# A nanobody against an AAA lid domain

A tryptophan projected from the helical face of the target, with an arginine and a lysine as close neighbours. Beside it lay a patch of leucines and isoleucines, bordered by a loop bearing proline, histidine and arginine. This site belonged to a ChlI/MoxR AAA lid domain-containing protein from the TACK group of archaea, and the sequence used may represent a single domain of it. Every structure and every effect on binding described here was predicted by computation rather than measured.

Target sequence: MKKYIVEIVNKIRSMKEIRIGPGPRASIWLYKGSRALAFIEGRGYVIPDDVKKIALLAIPHRFKLKPEVDIEPIEIVRKALEEVEVPKL

Starting nanobody: QVQLQESGGGLVQAGGSLRLSCAASGSIDSFDFMGWYRQAPGKLRELVAAINIKGYTLYADSVKGRFTISRDNAKNTVYLQMNSLKAEDTAVYYCNAGELTEDGVLAYWGQGTQVTVSS

Predicted complex (target, then binder):
Amino acid sequence: MKKYIVEIVNKIRSMKEIRIGPGPRASIWLYKGSRALAFIEGRGYVIPDDVKKIALLAIPHRFKLKPEVDIEPIEIVRKALEEVEVPKL
Amino acid sequence: QVQLQESGGGLVQAGGSLRLSCAASGSIDSFDFMGWYRQAPGKLRELVAAINIKGYTLYADSVKGRFTISRDNAKNTVYLQMNSLKAEDTAVYYCNAGELTEDGVLAYWGQGTQVTVSS
């Protein structure tokens, strides 16, 4: 799961729309937030949906888009989540 | 220090509506996210809806199109408008709020409010 989290953050940092990518704490928030969500829902393990949910809540306001970009920040996160390979069992 | 107070729960007939409110008080200016979880007897707690400080929303599939989450940042209050209620929505609804910190996530919980949907 750590590799998936890193790939999401790196994907966003690499997107052409991005002026300033998410900071280094983004991976910490995804890691700890997804574990907390799994625990609340009675699981001892994280699934990809936990990571996706936390990414949509925590990340859209943690990067800056180029001035000419007319896309909502949350759509950038959705696009990154669609393009990163979801880990399998 | 931070306290979350839910209100608006109760008994309602199927097809009806309820609006839940959760107000935060204490020594904090704002939250990075606020939301609602629910737990029915004998079931695990599940996320219902969440909203971040910028207004981006997330819903459980089971409530999409029926429930609407919103927040008033000036009042540190989150709302859940629940329409077209079904018996399966019967649960204790918990308010949640949190901060993204340098070391992780700091979360706060309310005591819960009962929602009962009768047929």

Residues were numbered sequentially along each chain, without an antibody numbering scheme. In the starting model, the nanobody's CDR1 formed a salt bridge from D32 to target R62. CDR2 covered target L57 and the loop at P60 and H61, while CDR3 ran along target R25, W29 and K32. Framework residues Y37, R45 and W109 rested against target I40.

Each design below mutated the nanobody and was compared with its parent, the best design up to that point.

## Design 1: F33Y and E102D

The sequence containing F33Y and E102D was predicted to bind the target more loosely than the starting nanobody. In the parent, F33 of CDR1 made no consistent contact, whereas E102 of CDR3 lay against target R25 and formed a salt bridge with it. The mutations added a hydroxyl to the first side chain and shortened the second. The variant could not be placed reliably on the target, and this design alone could not apportion the loss. Neither mutation was kept.

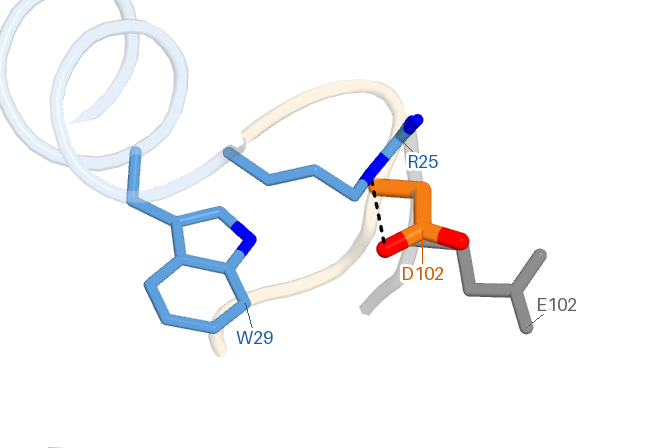
E102D is shown near target R25 and W29, with the old side chain in gray, the new one in orange and target residues in blue. Only one of the repeated predictions is pictured each time, with dashes for its possible hydrogen bonds; only those that persist from model to model count as bonds in the text.

## Design 2: F33Y

Relative to the parent, F33Y alone made the predicted interaction much weaker. No dependable binding geometry emerged, and since F33 had no regular partner on the target, the contacts did not explain the result. The ring may have occupied an environment unsuited to a polar hydroxyl. The phenylalanine stayed.

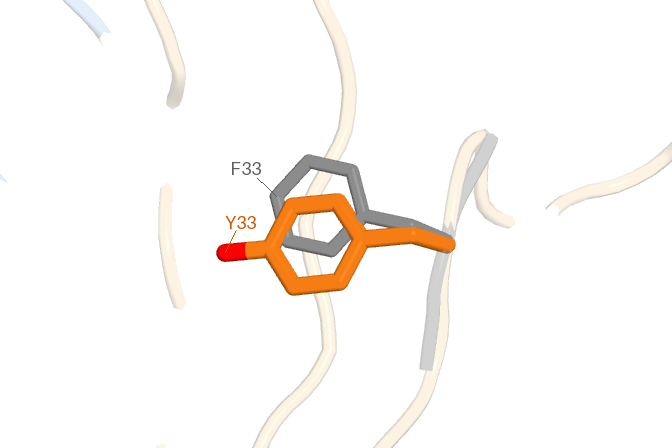
F33Y is overlaid on the parent's pose, with no target residue near enough to be drawn.

## Design 3: E102D

The computed binding outcome for E102D, with the parent as the point of comparison, was a loss. Aspartate preserves the charge of glutamate but is one methylene shorter. In this parent, the reduced reach may have made target R25 harder to engage, although the model was too uncertain to show it. The mutation was set aside.

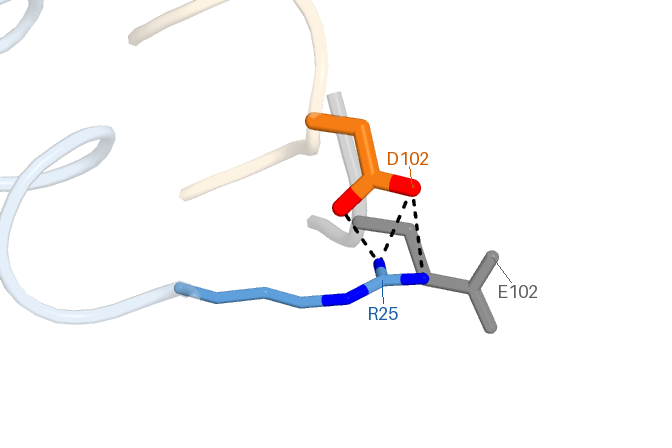
E102D is shown with target R25.

## Design 4: D103N

Predicted affinity after D103N was sharply reduced, and the mutation was dropped. D103 of CDR3 had been linked to target K32 by a backbone hydrogen bond, which asparagine could in principle preserve. The variant nevertheless had no well-defined placement. The negative charge may have mattered beside the target's basic residues, or the carboxylate may have helped to shape the loop.

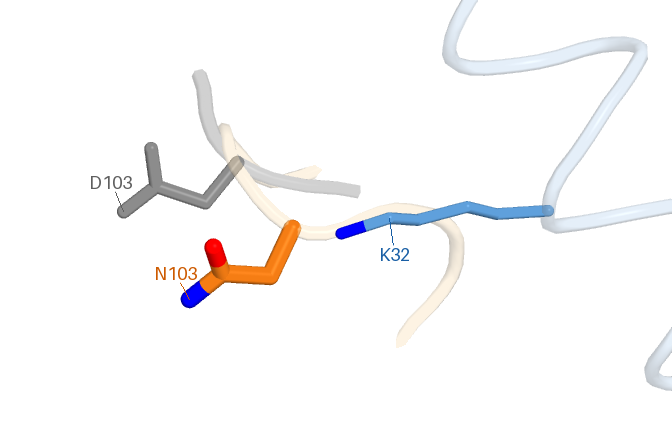
D103N is overlaid on the parent's pose beside target K32.

## Design 5: E102R

E102R was expected to weaken binding greatly. It replaced the acidic partner of target R25 with another arginine, and no trustworthy complex was obtained. Loss of the salt bridge, compounded by repulsion between like charges, was the likely cause. The parent was retained.

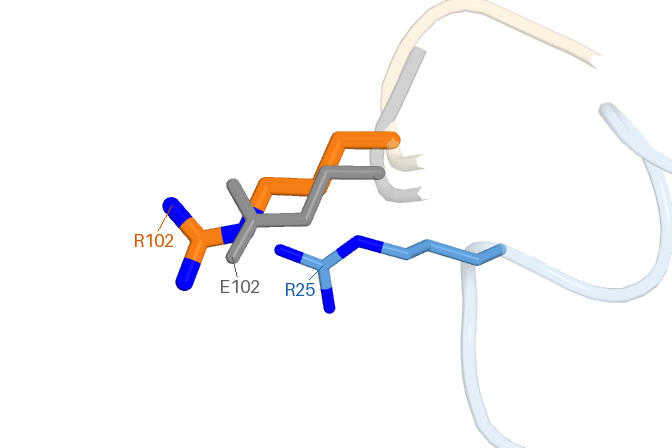
E102R is overlaid on the parent's pose next to target R25.

## Design 6: Y56F and L58T

The sequence carrying Y56F and L58T bound far more loosely in the prediction and was discarded. In the parent's CDR2, Y56 lay against target P60, P73 and I74, while L58 met target K53, L56 and L57. One mutation removed a hydroxyl, and the other put a short, polar side chain on a largely hydrophobic patch. Either could have been responsible, and the uncertain model did not distinguish them.

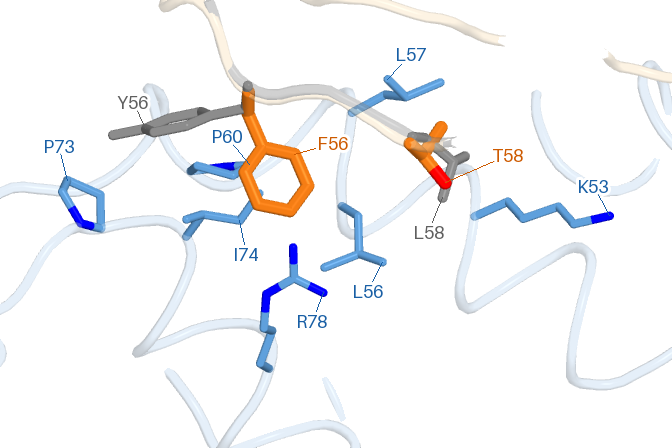
Y56F and L58T are overlaid on the parent's pose among target K53, L56, L57, P60, P73, I74 and R78.

## Design 7: I53S

Compared with the parent, I53S made the modelled interaction much weaker. I53 of CDR2 had rested against the ring of target H61. Serine offers little nonpolar surface for such a contact, which may explain why the variant found no convincing position on the target. It was not carried forward.

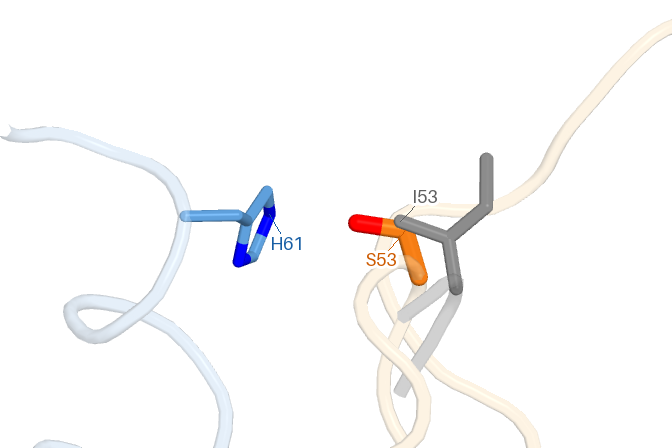
I53S is overlaid on the parent's pose beside target H61.

## Design 8: I53V

For I53V, the predicted outcome against the parent was a large loss, again without a reliable structure. Valine retains the branching and hydrophobicity of isoleucine and lacks only one carbon. Together with the serine result, this suggested that hydrophobicity was insufficient and that the side chain also needed the length to reach target H61. Isoleucine remained.

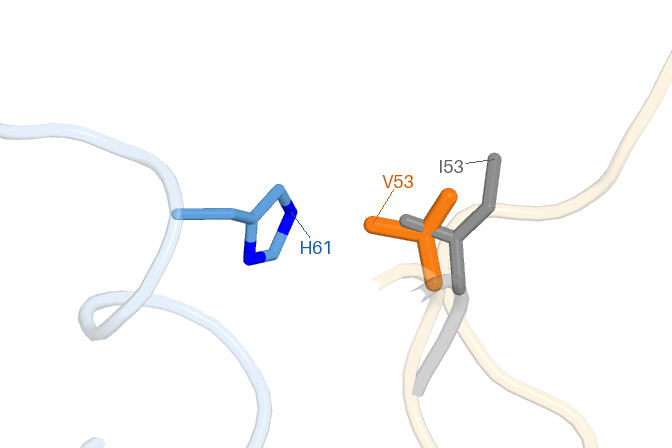
I53V is overlaid on the parent's pose next to target H61.

## Design 9: K54L and E102D

Computed affinity after K54L and E102D was greatly improved. In CDR2, K54 had contacted only target H61, whereas leucine covered both P60 and H61. In CDR3, D102 preserved the packing and salt bridge with target R25 and added a backbone hydrogen bond to it. Elsewhere, nanobody F33 settled against target L57, and V105 against target W29.

Because E102D alone had been unfavorable in the same parent, K54L appeared to make the difference, though it was never tried without E102D. Leucine plausibly suited the proline and histidine rings, and it removed a positive charge from the vicinity of target R62. This double mutant became the parent.

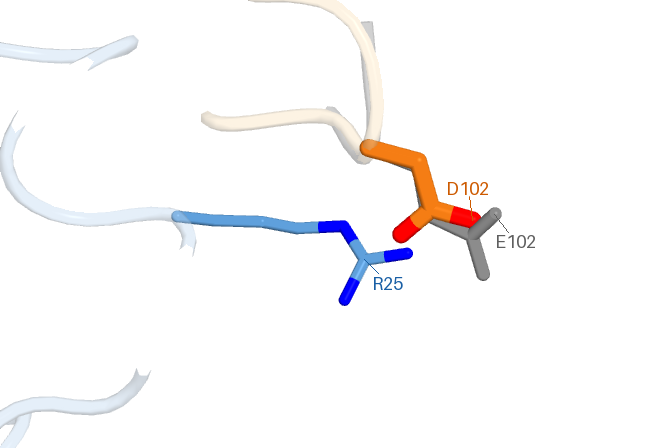
E102D is shown with target R25.

## Design 10: F33Y and G104E

F33Y with G104E was expected to weaken binding substantially. Y33 touched target L57, as phenylalanine had. G104 of CDR3 had only grazed target I28, W29 and K32, and glutamate now formed a salt bridge with K32. Nanobody V105 also gained contacts with target K32 and G33. These additions did not account for the loss, which may have reflected an unfavorable hydroxyl, a strained loop or both. Neither mutation was kept.

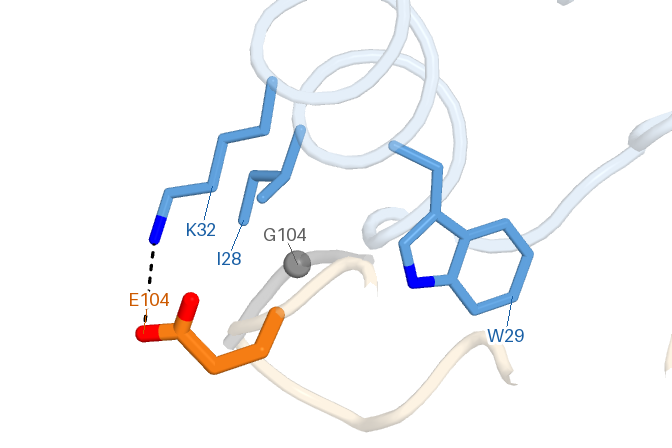
G104E is shown with target I28, W29 and K32.

## Design 11: L58V

The sequence with L58V was predicted to bind much more loosely and was rejected. Valine still touched target L56 and L57 but no longer reached target K53, and nanobody F33 lost its contact with L57. The shorter side chain apparently filled the patch less well and unsettled the packing around it.

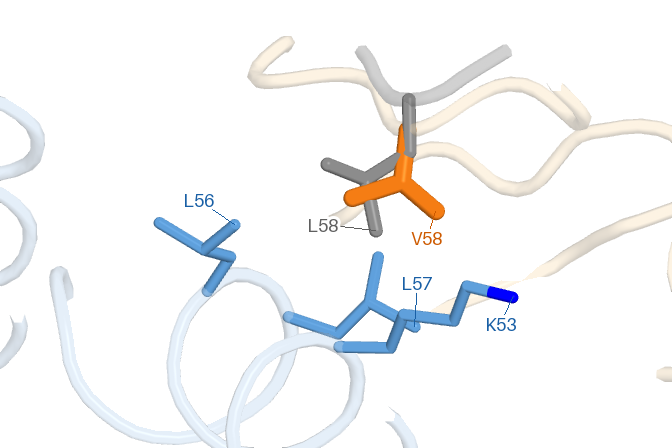
L58V is shown with target K53, L56 and L57.

## Design 12: F33Y

Relative to the current parent, F33Y on its own made the predicted interaction weaker. The ring stayed on target L57, and framework L47 gained a contact with target K53. In CDR3, however, L100 lost target R62 and V105 lost target W29. Accommodating the hydroxyl may have shifted that loop. The loss was milder than in design 10, suggesting that G104E had carried a cost of its own. F33 was retained.

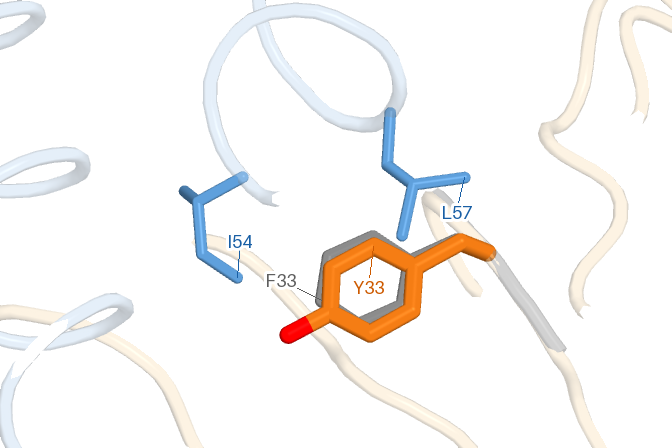
F33Y is shown with target I54 and L57.

## Design 13: G104W

The modelled outcome for G104W, measured against the parent model, was a large loss. Where glycine had skimmed target I28, W29 and K32, the indole found no stable partner. Nanobody D32 gained target H61, and V105 gained target K32 and G33. Against this, nanobody L58 lost target L56, L100 lost target R62, and the backbone hydrogen bond between D102 and target R25 disappeared. These scattered changes suggested that the loop needed the small size or flexibility of glycine, which stayed.

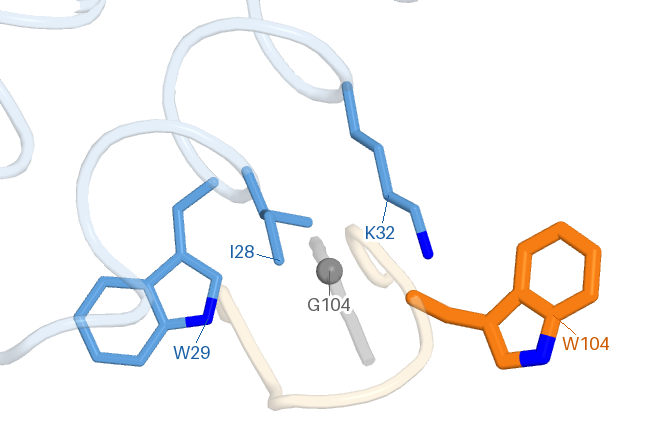
G104W is shown with target I28, W29 and K32.

## Design 14: L58Y and G104S

Predicted affinity after L58Y and G104S was strongly reduced. Tyrosine kept the contact with target K53 but gave up target L56 and L57, suggesting a poor fit of the ring to the aliphatic patch. Serine brushed the same residues as glycine, yet D102 again lost its backbone hydrogen bond to target R25. The two effects could not be separated, and both mutations were dropped.

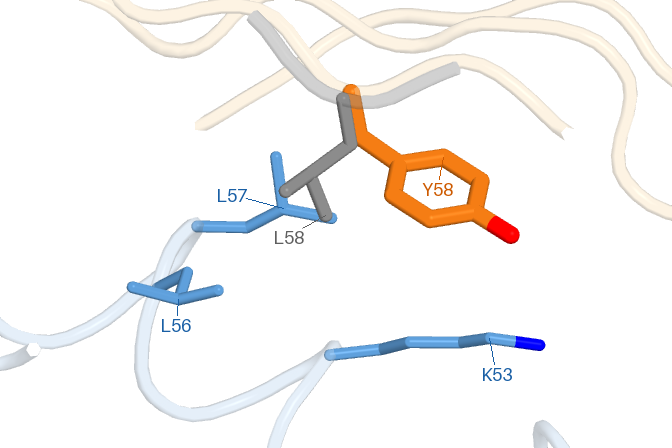
L58Y is shown with target K53, L56 and L57.

## Design 15: A107Q

A107Q was expected to improve binding. The CDR3 alanine had made no lasting contact, whereas glutamine just reached target A36 and I40. The longer side chain may have covered a little more of this helix while leaving its amide in solvent, although such light contacts explained the gain only in part. This design, which also carried K54L and E102D, became the parent.

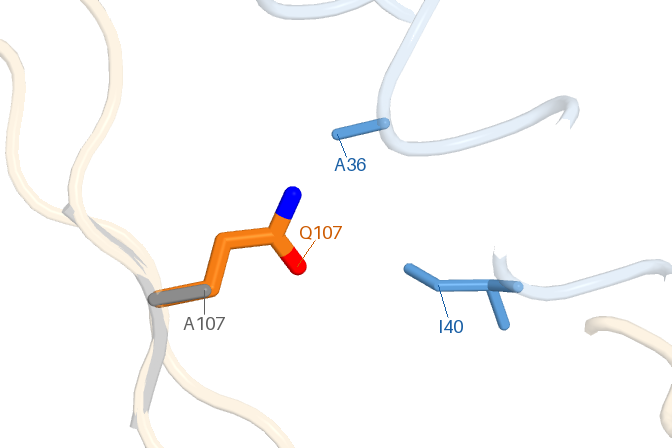
A107Q is shown with target A36 and I40.

## Design 16: L58V

In the new parent, the sequence containing L58V was computed to bind far more loosely. Valine left target K53, L56 and L57 altogether and lay against target I40, while nanobody Y56 lost target P73. This displacement was consistent with leucine holding CDR2 in register on the patch. The mutation was not kept.

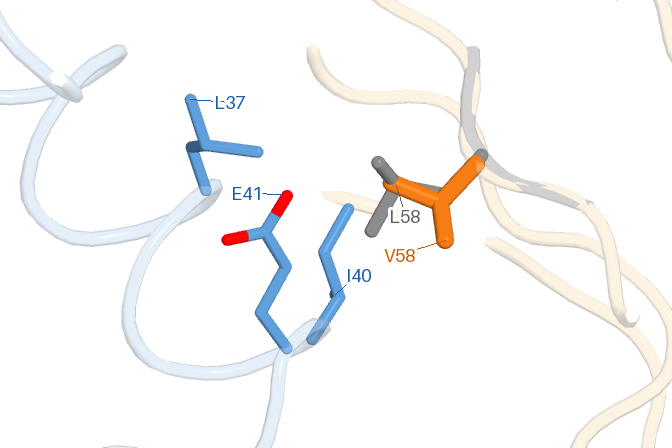
L58V is shown with target L37, I40 and E41, with the parent laid onto the new pose.

## Design 17: F33G

Relative to the parent, F33G made the predicted interaction much weaker. Phenylalanine had packed against target I54 and L57. With the ring removed, the nanobody adopted a different pose, in which G33 made only glancing contact with target F39. The ring therefore seemed to help seat the nanobody on the hydrophobic patch, and the parent was retained.

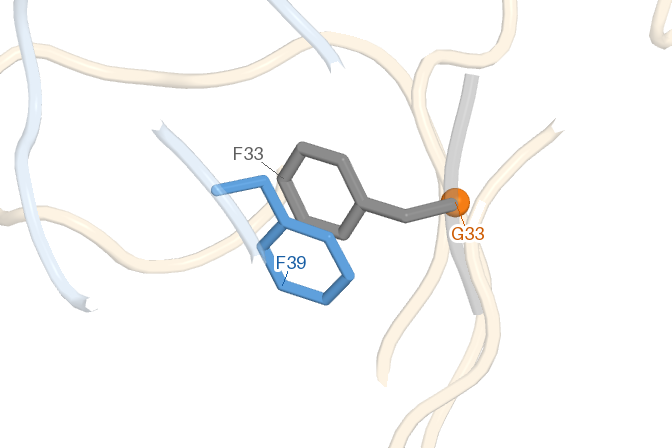
F33G is shown near target F39, with the parent laid onto the new pose.

## What the target favored

The best design overall was design 15, containing K54L, E102D and A107Q. It was predicted to bind far better than the starting nanobody, with a confidently modelled interface.

Final nanobody: QVQLQESGGGLVQAGGSLRLSCAASGSIDSFDFMGWYRQAPGKLRELVAAINILGYTLYADSVKGRFTISRDNAKNTVYLQMNSLKAEDTAVYYCNAGELTDDGVLQYWGQGTQVTVSS

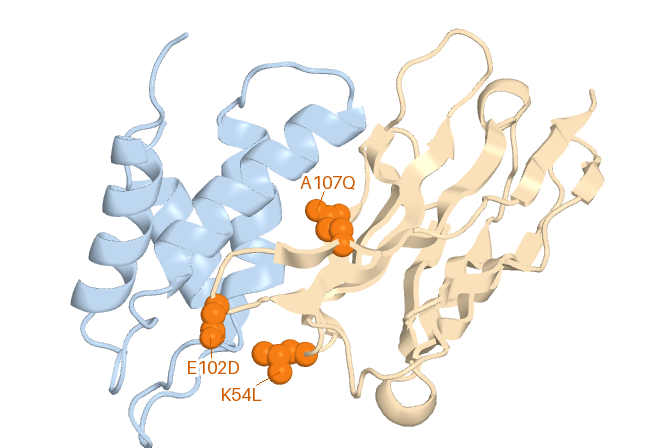
The final complex is shown with the target in pale blue, the nanobody in pale orange and the side chains that differ from the start as orange spheres.

The predictions favored closely fitted nonpolar side chains around target L57: phenylalanine at nanobody position 33 and leucine at 58. At target P60 and H61, they favored isoleucine at nanobody position 53 and leucine at 54. Nanobody Y56 packed on target P60, P73 and I74 and hydrogen-bonded to target E72. Nanobody N52 bonded to target H61 and the backbone of L57, though this position was never varied.

The target's basic residues were met by acids, with nanobody D32 at R62, D102 at R25 and D103 near K32. Aspartate at 102 was favored only in the company of K54L. Nanobody L100 and V105 covered target W29, while the framework covered target I40, with glutamine favored at nearby nanobody position 107.

The predictions argued against shortening nanobody residues 53 or 58, adding a hydroxyl to F33 or removing its ring, reversing the charge at 102, and neutralizing D103. Every design that replaced G104 also fared worse, even one that gained a salt bridge, so the models favored leaving that glycine in place.